Q: How does a binder grip a helical surface where acidic side chains sit beside leucines and a methionine? It has to cover the greasy patch without stranding polar groups. The target is a plasmid stabilization system protein from Yersiniaceae, and the binder is a nanobody.

Target sequence: MSRYKIAREAQDDLFDIQRYSQAHWGKAQSDKYLSELSDLFSLLATHPDMGRPVSFHKDLFRFPHQHHVAYFLTTPAGLIFIAIMHKSRSPADTLSMRLHEPEASYQVMLQD

Starting nanobody: QVQLQESGGGLVQAGGSLRLSCAASGSGFRIIHMGWYRQAPGKQRELVAAITSTGIIYYANSVKGRFTISRDNAANTVYLQMNSLKPEDTAVYYCNVYIETSEGLRLDYWGQGTQVTVSS

A model of the two together, with the target as the first chain:
């Protein structure tokens, strides 16, 4: 039974990371880095208290790994990773969009 | 099936050192991560340190700079070197191992626990 899920937007983040890292570091290093992120998600799902709180949402946490920061929600069913962002980026606009106002952001996602 | 053997606990004076080890025996599984939890009387069990098969390491803030986690991949063994021990480190320490079977099933294994007592 899965202890975590990766939201669609975070899956897109991982795909972008894969493409960027493969182009700049080569396939072997890209594969290694993506494997590290995958193992990190499993570790965080087992030990959610590793995450540091993100102040504008009570269930939102972050954990850095090398060049990126993983953002995740805790839920009774496990973790939901909502963003994996380069650590140089300001996260506020992206997190605000992905946590989405139920009405506005939810309507946008329902159009998928 | 995975069996865990923990060792290395005991009584030590403040400022002293102990090294915990936990060996996972078995085959046909990939270890995803290993680590150490601790639980003092009347307190919740807390994560102390963890290490993934790809080398990601985490430490609780209360132990950073004093404890070092490491692993021997060939022996499926995790170590916790505990230096500069404080009375606050007194607890039962539990090894945790998280694995994936060849069928994709993910399972936690926990050791029986080993007592660490730090006297002032």
């Amino acid at each position: 039974m899965s202890r975590y899920k990766i939201a669609r937007e975070a899956q897109d983040d991982l795909f972008d990371i894969q493409r960027y890292s493969q182009a700049h570091w080569g396939k072997a290093q890209s594969d290694k880095y993506l494997s590290e992120l995958s193992d990190l998600f499993s570790l965080l799902a087992t030990h959610p208290d590793m995450g540091r709180p993100v102040s504008f949402h009570k269930d939102l946490f972050r954990f850095p790994h090398q060049h990126h920061v993983a953002y995740f929600l805790t839920t009774p069913a496990g973790l939901i990773f909502i963003a994996i962002m380069h650590k140089s980026r300001s996260p506020a606009d992206t997190l605000s969009m992905r946590l989405h106002e139920p009405e506005a952001s939810y309507q946008v996602m329902l159009q998928d | 099936q995975v069996q865990l053997q923990e060792s290395g606990g005991g009584l030590v004076q403040a400022g002293g050192s102990l090294r915990l080890s936990c060996a996972a025996s078995g085959s046909g599984f990939r270890i995803i991560h290993m680590g150490w939890y601790r639980q003092a009387p009347g307190k919740q069990r807390e994560l102390v340190a963890a290490i993934t098969s790809t080398g990601i390491i985490y430490y609780a803030n209360s132990v950073k700079g004093r404890f070092t986690i490491s692993r021997d991949n060939a022996a499926n063994t995790v170590y916790l070197q505990m230096n500069s021990l404080k009375p606050e480190d007194t607890a039962v320490y539990y090894c945790n191992v998280y694995i994936e079977t060849s069928e994709g099933l993910r399972l936690d294994y926990w050791g029986q626990g080993t007592q660490v007592t730090v006297s002032s």

A: It needs nonpolar packing with well-placed hydrogen bond partners. Here CDR2 lies across target Asp39, Leu40 and Leu43, while framework Tyr37 and Leu47 meet target His47. Numbering is sequential, not an antibody scheme. Every structure and outcome here is predicted, with no binding measurements behind it.

Q: Binder His33 rests on target Ser42, Leu43 and Thr46, hydrogen bonding to the last. Binder Thr54 touches target Ser35 and Glu36 and bonds to Asp39. Is His33Val/Thr54His a help, a hindrance, or neither?

A: A predicted hindrance, so the starting nanobody remains the working design. The candidate has no reliable pose. Valine cannot keep histidine's hydrogen bond, but either mutation could be responsible.

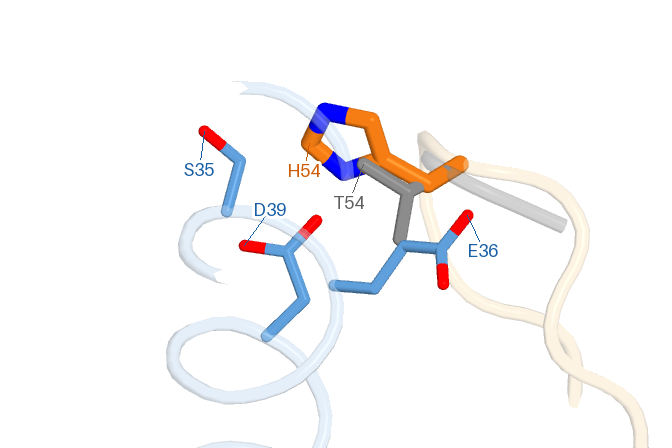
Thr54His near target Ser35, Glu36 and Asp39, with the old side chain gray, the new one orange and target residues blue. Dashes in these pictures mark polar contacts in a single prediction; the description keeps to bonds found in a majority of the models.

Q: Binder Ile32 grazes target Asp39 and Ser42, and binder Asp108 forms a salt bridge with target Arg3. Does Ile32Trp/Asp108Val tend to improve or spoil binding?

A: It is expected to spoil it. Its placement is uncertain, so added bulk and lost charge are only possible causes.

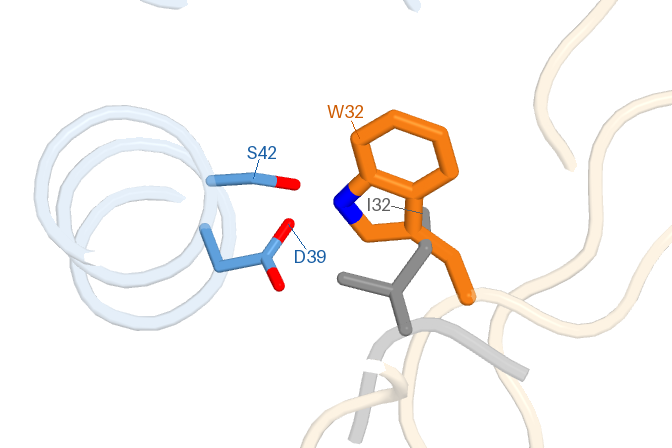
Ile32Trp beside target Asp39 and Ser42.

Q: Would His33Asn/Tyr98Phe mature affinity? It replaces the histidine bonded to target Thr46 and a tyrosine lying against target Arg3.

A: No, predicted affinity erodes sharply. Without a dependable complex, the shorter side chain and the missing hydroxyl cannot be told apart as causes.

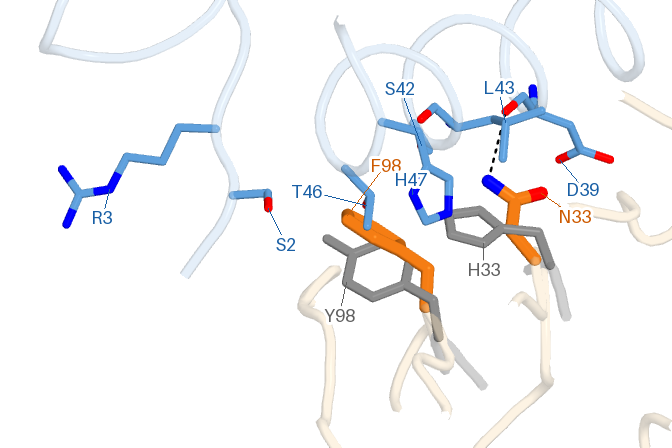
His33Asn/Tyr98Phe with target Arg3, Ser42, Leu43 and Thr46.

Q: Binder Arg30 pairs with target Asp39, and binder Asn96 brushes target His47. What is your verdict on Arg30Gln/Asn96Arg?

A: Neither help nor hindrance in the prediction, and the working design stays. Gln30 has no steady partner, and Arg96 only skims target Thr46 and His47. The links from binder Arg106 to target Ser42 and binder Asp108 to target Arg3 also vanish, suggesting that neither starting salt bridge is essential.

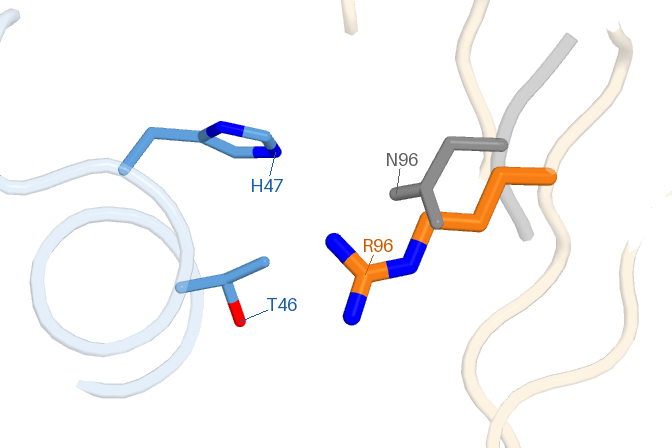
Asn96Arg beside target Thr46 and His47.

Q: Binder Thr52 sits against target Asp39 and Leu43, and binder Tyr58 against target Met50 and Phe63. Does Thr52Val/Tyr58His improve or spoil binding?

A: It is predicted to spoil it badly, leaving no credible pose. Removing a hydroxyl beside an acid may hurt, as may putting a smaller, more polar ring on a greasy patch.

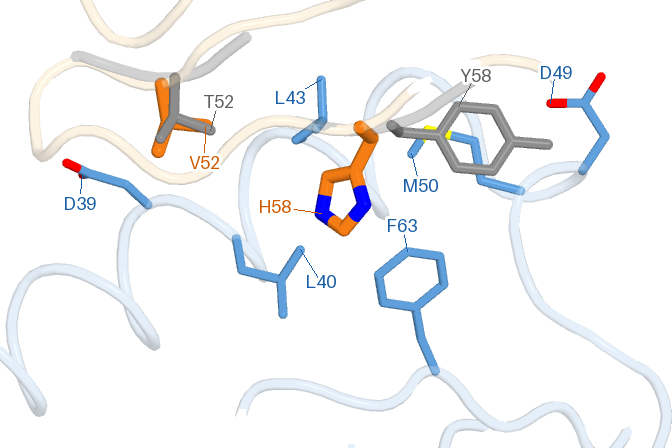
Thr52Val/Tyr58His with target Asp39, Leu43, Met50 and Phe63.

Q: Would Tyr58Val/Asp108Ser count as affinity-maturing? It changes that same tyrosine and the aspartate paired with target Arg3.

A: No, computed affinity falls. The geometry is unresolved, though valine plausibly covers target Met50 and Phe63 less well than a ring does.

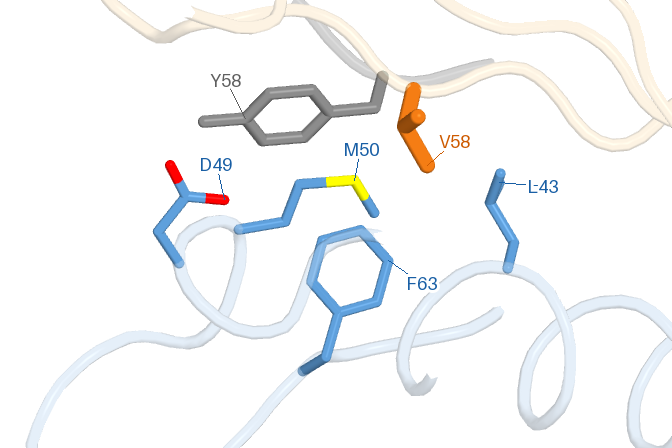
Tyr58Val near target Leu43, Asp49, Met50 and Phe63.

Q: Thr54Val/Arg106Gly replaces side chains that hydrogen bond to target Asp39 and Ser42, respectively. Help or hindrance?

A: A large predicted hindrance, with no settled complex. Valine has nearly threonine's shape without its hydroxyl, which may matter, but glycine could also loosen CDR3.

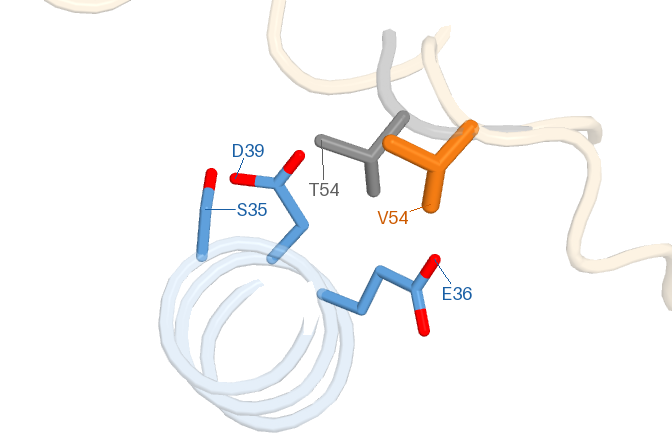
Thr54Val beside target Ser35, Glu36 and Asp39.

Q: Does Thr54Ile/Asp108Lys, changing the partners of target Asp39 and Arg3, improve or spoil things?

A: It spoils modelled binding severely. No trustworthy pose emerges, but isoleucine offers the acid no side-chain hydrogen bond, and lysine could repel the arginine.

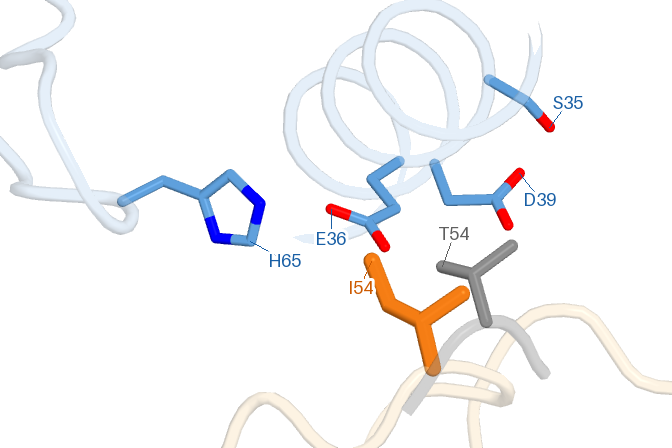
Thr54Ile with target Ser35, Glu36, Asp39 and His65.

Q: Would Thr52Ser/Tyr98Asn mature affinity? The threonine touches target Asp39 and Leu43, the tyrosine target Arg3.

A: Yes, predicted affinity rises greatly, and this becomes the working design. Ser52 hydrogen bonds to target Asp39 while still touching Leu43, and Asn98 grazes target Thr46. Binder His33 gains bonds to target Ser42 and the Leu43 backbone, while binder Thr54 leaves target Glu36. Dropping a methyl may let the hydroxyl aim better, though the two mutations share the credit.

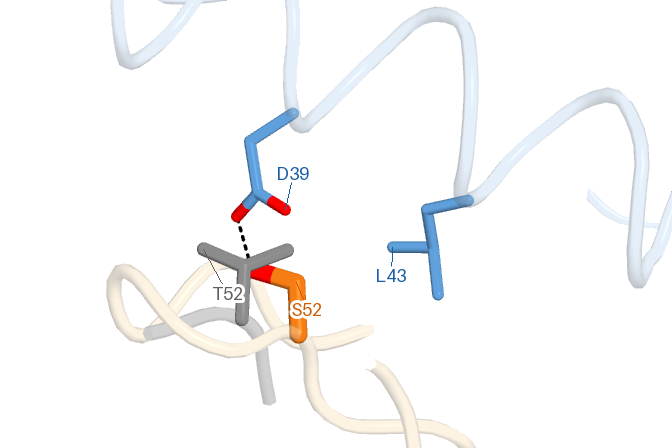
Thr52Ser beside target Asp39 and Leu43.

Q: Binder Asn96 now brushes target Thr46 and His47, and binder Arg106 bonds to target Ser42. Your verdict on Asn96Tyr/Arg106Met?

A: A hindrance, as computed. Tyr96 presses against both neighbours, but Met106 only skims target Met1 and Ser42, and binder Ser52 loses target Leu43. The added packing apparently fails to repay those losses.

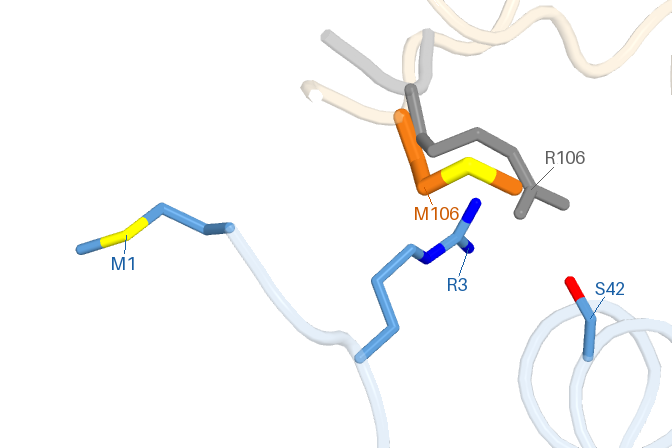
Arg106Met near target Met1, Arg3 and Ser42.

Q: Binder Ile51 has no steady contact, while Thr54 holds target Asp39 through backbone and side chain. Does Ile51Leu/Thr54Asn improve or spoil binding?

A: It is expected to spoil it greatly. No reliable contacts are available to explain why, though either mutation might reshape CDR2.

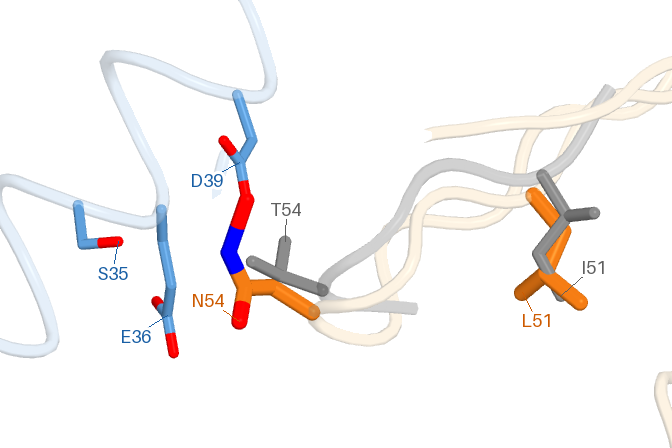
Ile51Leu/Thr54Asn with target Ser35, Glu36 and Asp39.

Q: Binder Ser53 also bonds to target Asp39 through backbone and side chain, and binder Leu105 has no regular partner. Is Ser53Asn/Leu105Val affinity-maturing?

A: No, predicted affinity stays about flat, and it is not kept. Asn53 retains only the backbone bond, and Val105 grazes target Met1. Binder Asn61 gains a bond to target Arg52, while binder His33 loses its bond to target Leu43. The hydroxyl at 53 looks dispensable.

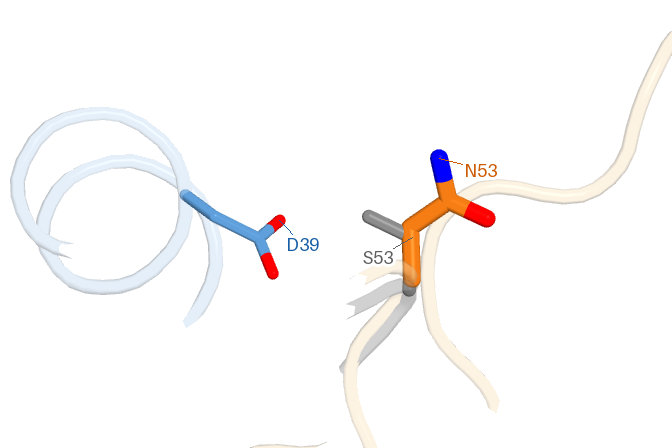
Ser53Asn beside target Asp39.

Q: Ser52Arg/Asn96Ser alters the serine on target Asp39 and Leu43, and the asparagine near target Thr46 and His47. Help, hindrance, or neither?

A: A major predicted hindrance, without a convincing pose. Arginine's charge suits an acid, but there is probably too little room.

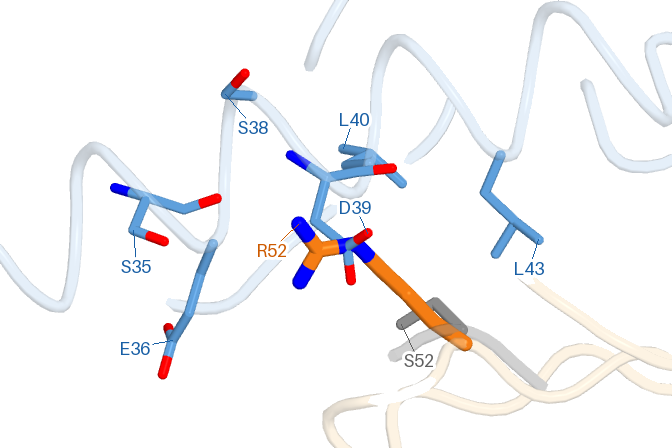
Ser52Arg laid onto the working design's pose, near target Glu36, Asp39, Leu40 and Leu43.

Q: Does Thr54Asn/Arg106Tyr, replacing the residues bonded to target Asp39 and Ser42, improve or spoil binding?

A: It spoils it in the prediction. Asn54 keeps the same kinds of contact with target Asp39, whereas Tyr106 gives up target Ser42 to lie against Arg3. That exchange may be the cost, but the contacts do not settle it.

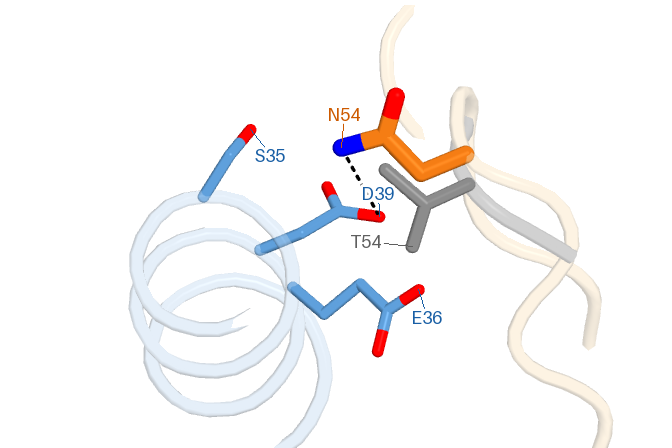
Thr54Asn beside target Ser35, Glu36 and Asp39.

Q: Would Met34Ser/Ser53Lys mature affinity? The methionine has no steady contact, and the serine bonds to target Asp39.

A: Yes, computed affinity improves, making this the working design. Ser34 only brushes target His47, and Lys53 target Asp39. Elsewhere, binder His33, Leu47 and Asn96 gain packing on target Thr46, Asp49 and His47, respectively, although His33 loses its bond to target Leu43. The benefit may come from the nanobody settling differently.

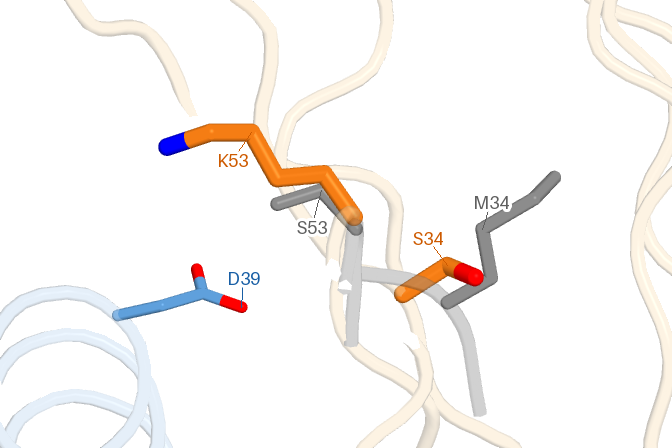
Met34Ser/Ser53Lys with target Asp39.

Q: Binder Ile32 grazes target Asp39, and binder Ser52 holds target Asp39 and Leu43. What is the verdict on Ile32Leu/Ser52Phe?

A: A severe hindrance to predicted binding. The candidate cannot be placed with confidence, and a phenyl ring probably crowds the target helix.

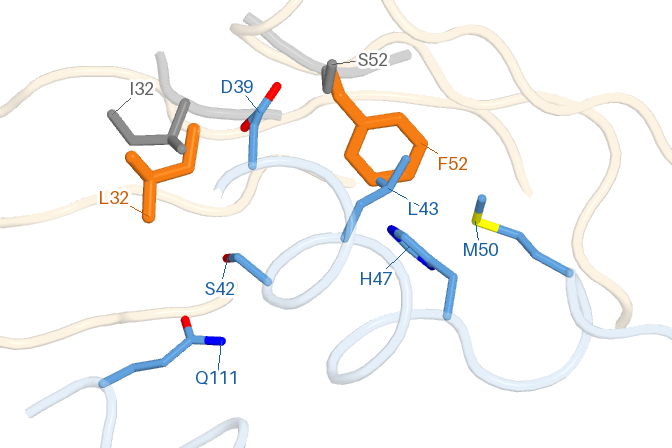
Ile32Leu/Ser52Phe laid onto the working design's pose, near target Asp39, Ser42 and Leu43.

Q: At those same positions facing target Asp39, does Ile32Arg/Ser52Lys improve or spoil binding?

A: It is predicted to spoil it badly, again with no firm pose. Complementary charge seems unable to compensate for bulk at 52.

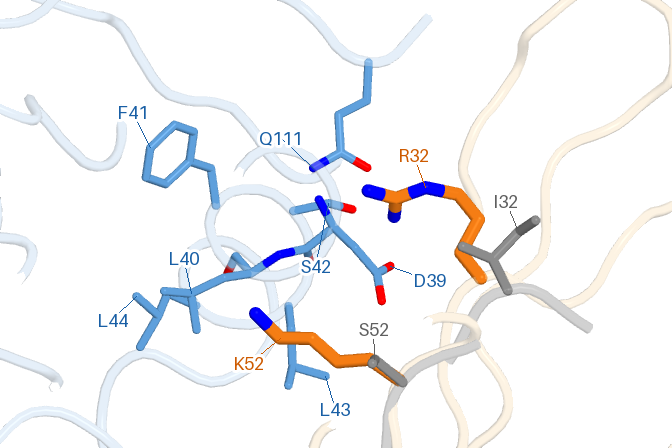
Ile32Arg/Ser52Lys laid onto the working design's pose, near target Asp39, Leu40, Ser42 and Leu43.

Q: Binder Thr54 now touches target Glu36 as well as bonding to Asp39, and binder Arg106 still bonds to target Ser42. Would Thr54Arg/Arg106Asn mature affinity?

A: No, modelled affinity is roughly level, so the working design stands. Arg54 keeps the backbone bond and lies against target Ser35 and Asp39, while Asn106 skims target Met1. Binder Ile56 gains contact with target Asp39, and binder His33 trades packing on target Thr46 for the Leu43 backbone bond. Threonine's hydroxyl thus appears replaceable in some settings.

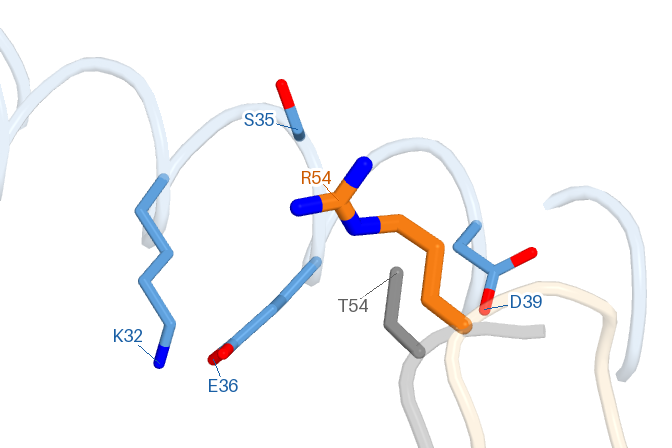
Thr54Arg near target Lys32, Ser35, Glu36 and Asp39.

Q: Binder His33 bonds to target Ser42 and touches Leu43 and Thr46, while binder Glu100 has no steady partner. Is His33Asn/Glu100Lys a help or a hindrance?

A: A predicted help, and it is carried forward. Asn33 rests on target Leu43 and Thr46 and hydrogen bonds to Thr46 and His47. Binder Lys100 and Lys53 form salt bridges with target Asp112, and Lys53 also leans on target Asp39. Binder Leu47 loses target His47, and binder Arg106 loses target Ser42. Reversing a charge near an acid plausibly helps. Since His33Asn also appears in a much poorer candidate, its value may depend on its neighbours.

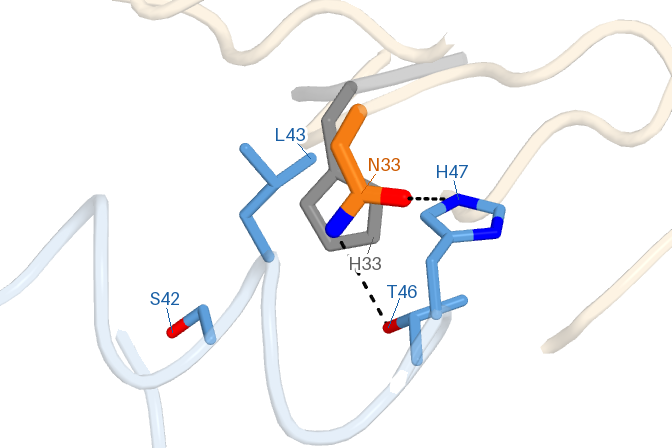
His33Asn with target Ser42, Leu43, Thr46 and His47.

Q: Which design is best overall?

A: This one, which carries His33Asn/Met34Ser/Thr52Ser/Ser53Lys/Tyr98Asn/Glu100Lys. It has a confidently modelled interface and is predicted to bind far better than the start.

Final nanobody: QVQLQESGGGLVQAGGSLRLSCAASGSGFRIINSGWYRQAPGKQRELVAAISKTGIIYYANSVKGRFTISRDNAANTVYLQMNSLKPEDTAVYYCNVNIKTSEGLRLDYWGQGTQVTVSS

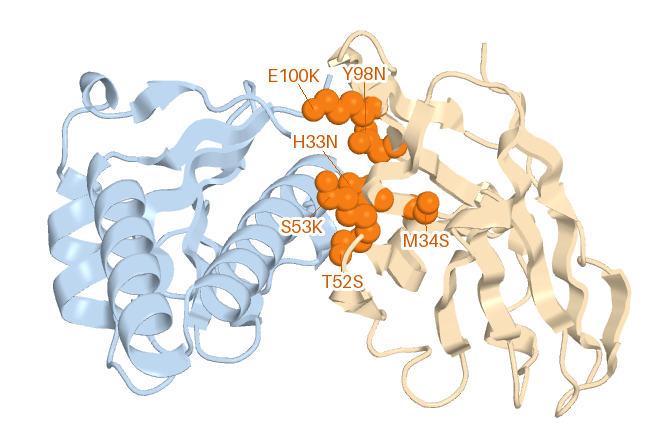
The final complex, with the target pale blue, the binder pale orange and side chains that differ from the start as orange spheres.

Q: What does this target want from a binder?

A: The predictions favor hydrogen bond donors around target Asp39, supplied by binder Ser52 and Thr54. Alongside, they favor nonpolar cover, with binder Ile56 over target Leu40 and Leu43, and binder Leu47 and Tyr58 over target Met50. Polar side chains such as binder Asn33 and Tyr37 suit target Thr46 and His47, while positive ones at binder 30, 53 and 100 meet the target's terminal Asp112.

They disfavor bulk at binder 52, whatever its charge, aliphatic replacements at 54, and smaller substitutes for Tyr58. Because every candidate changes two residues, each of these preferences remains an inference.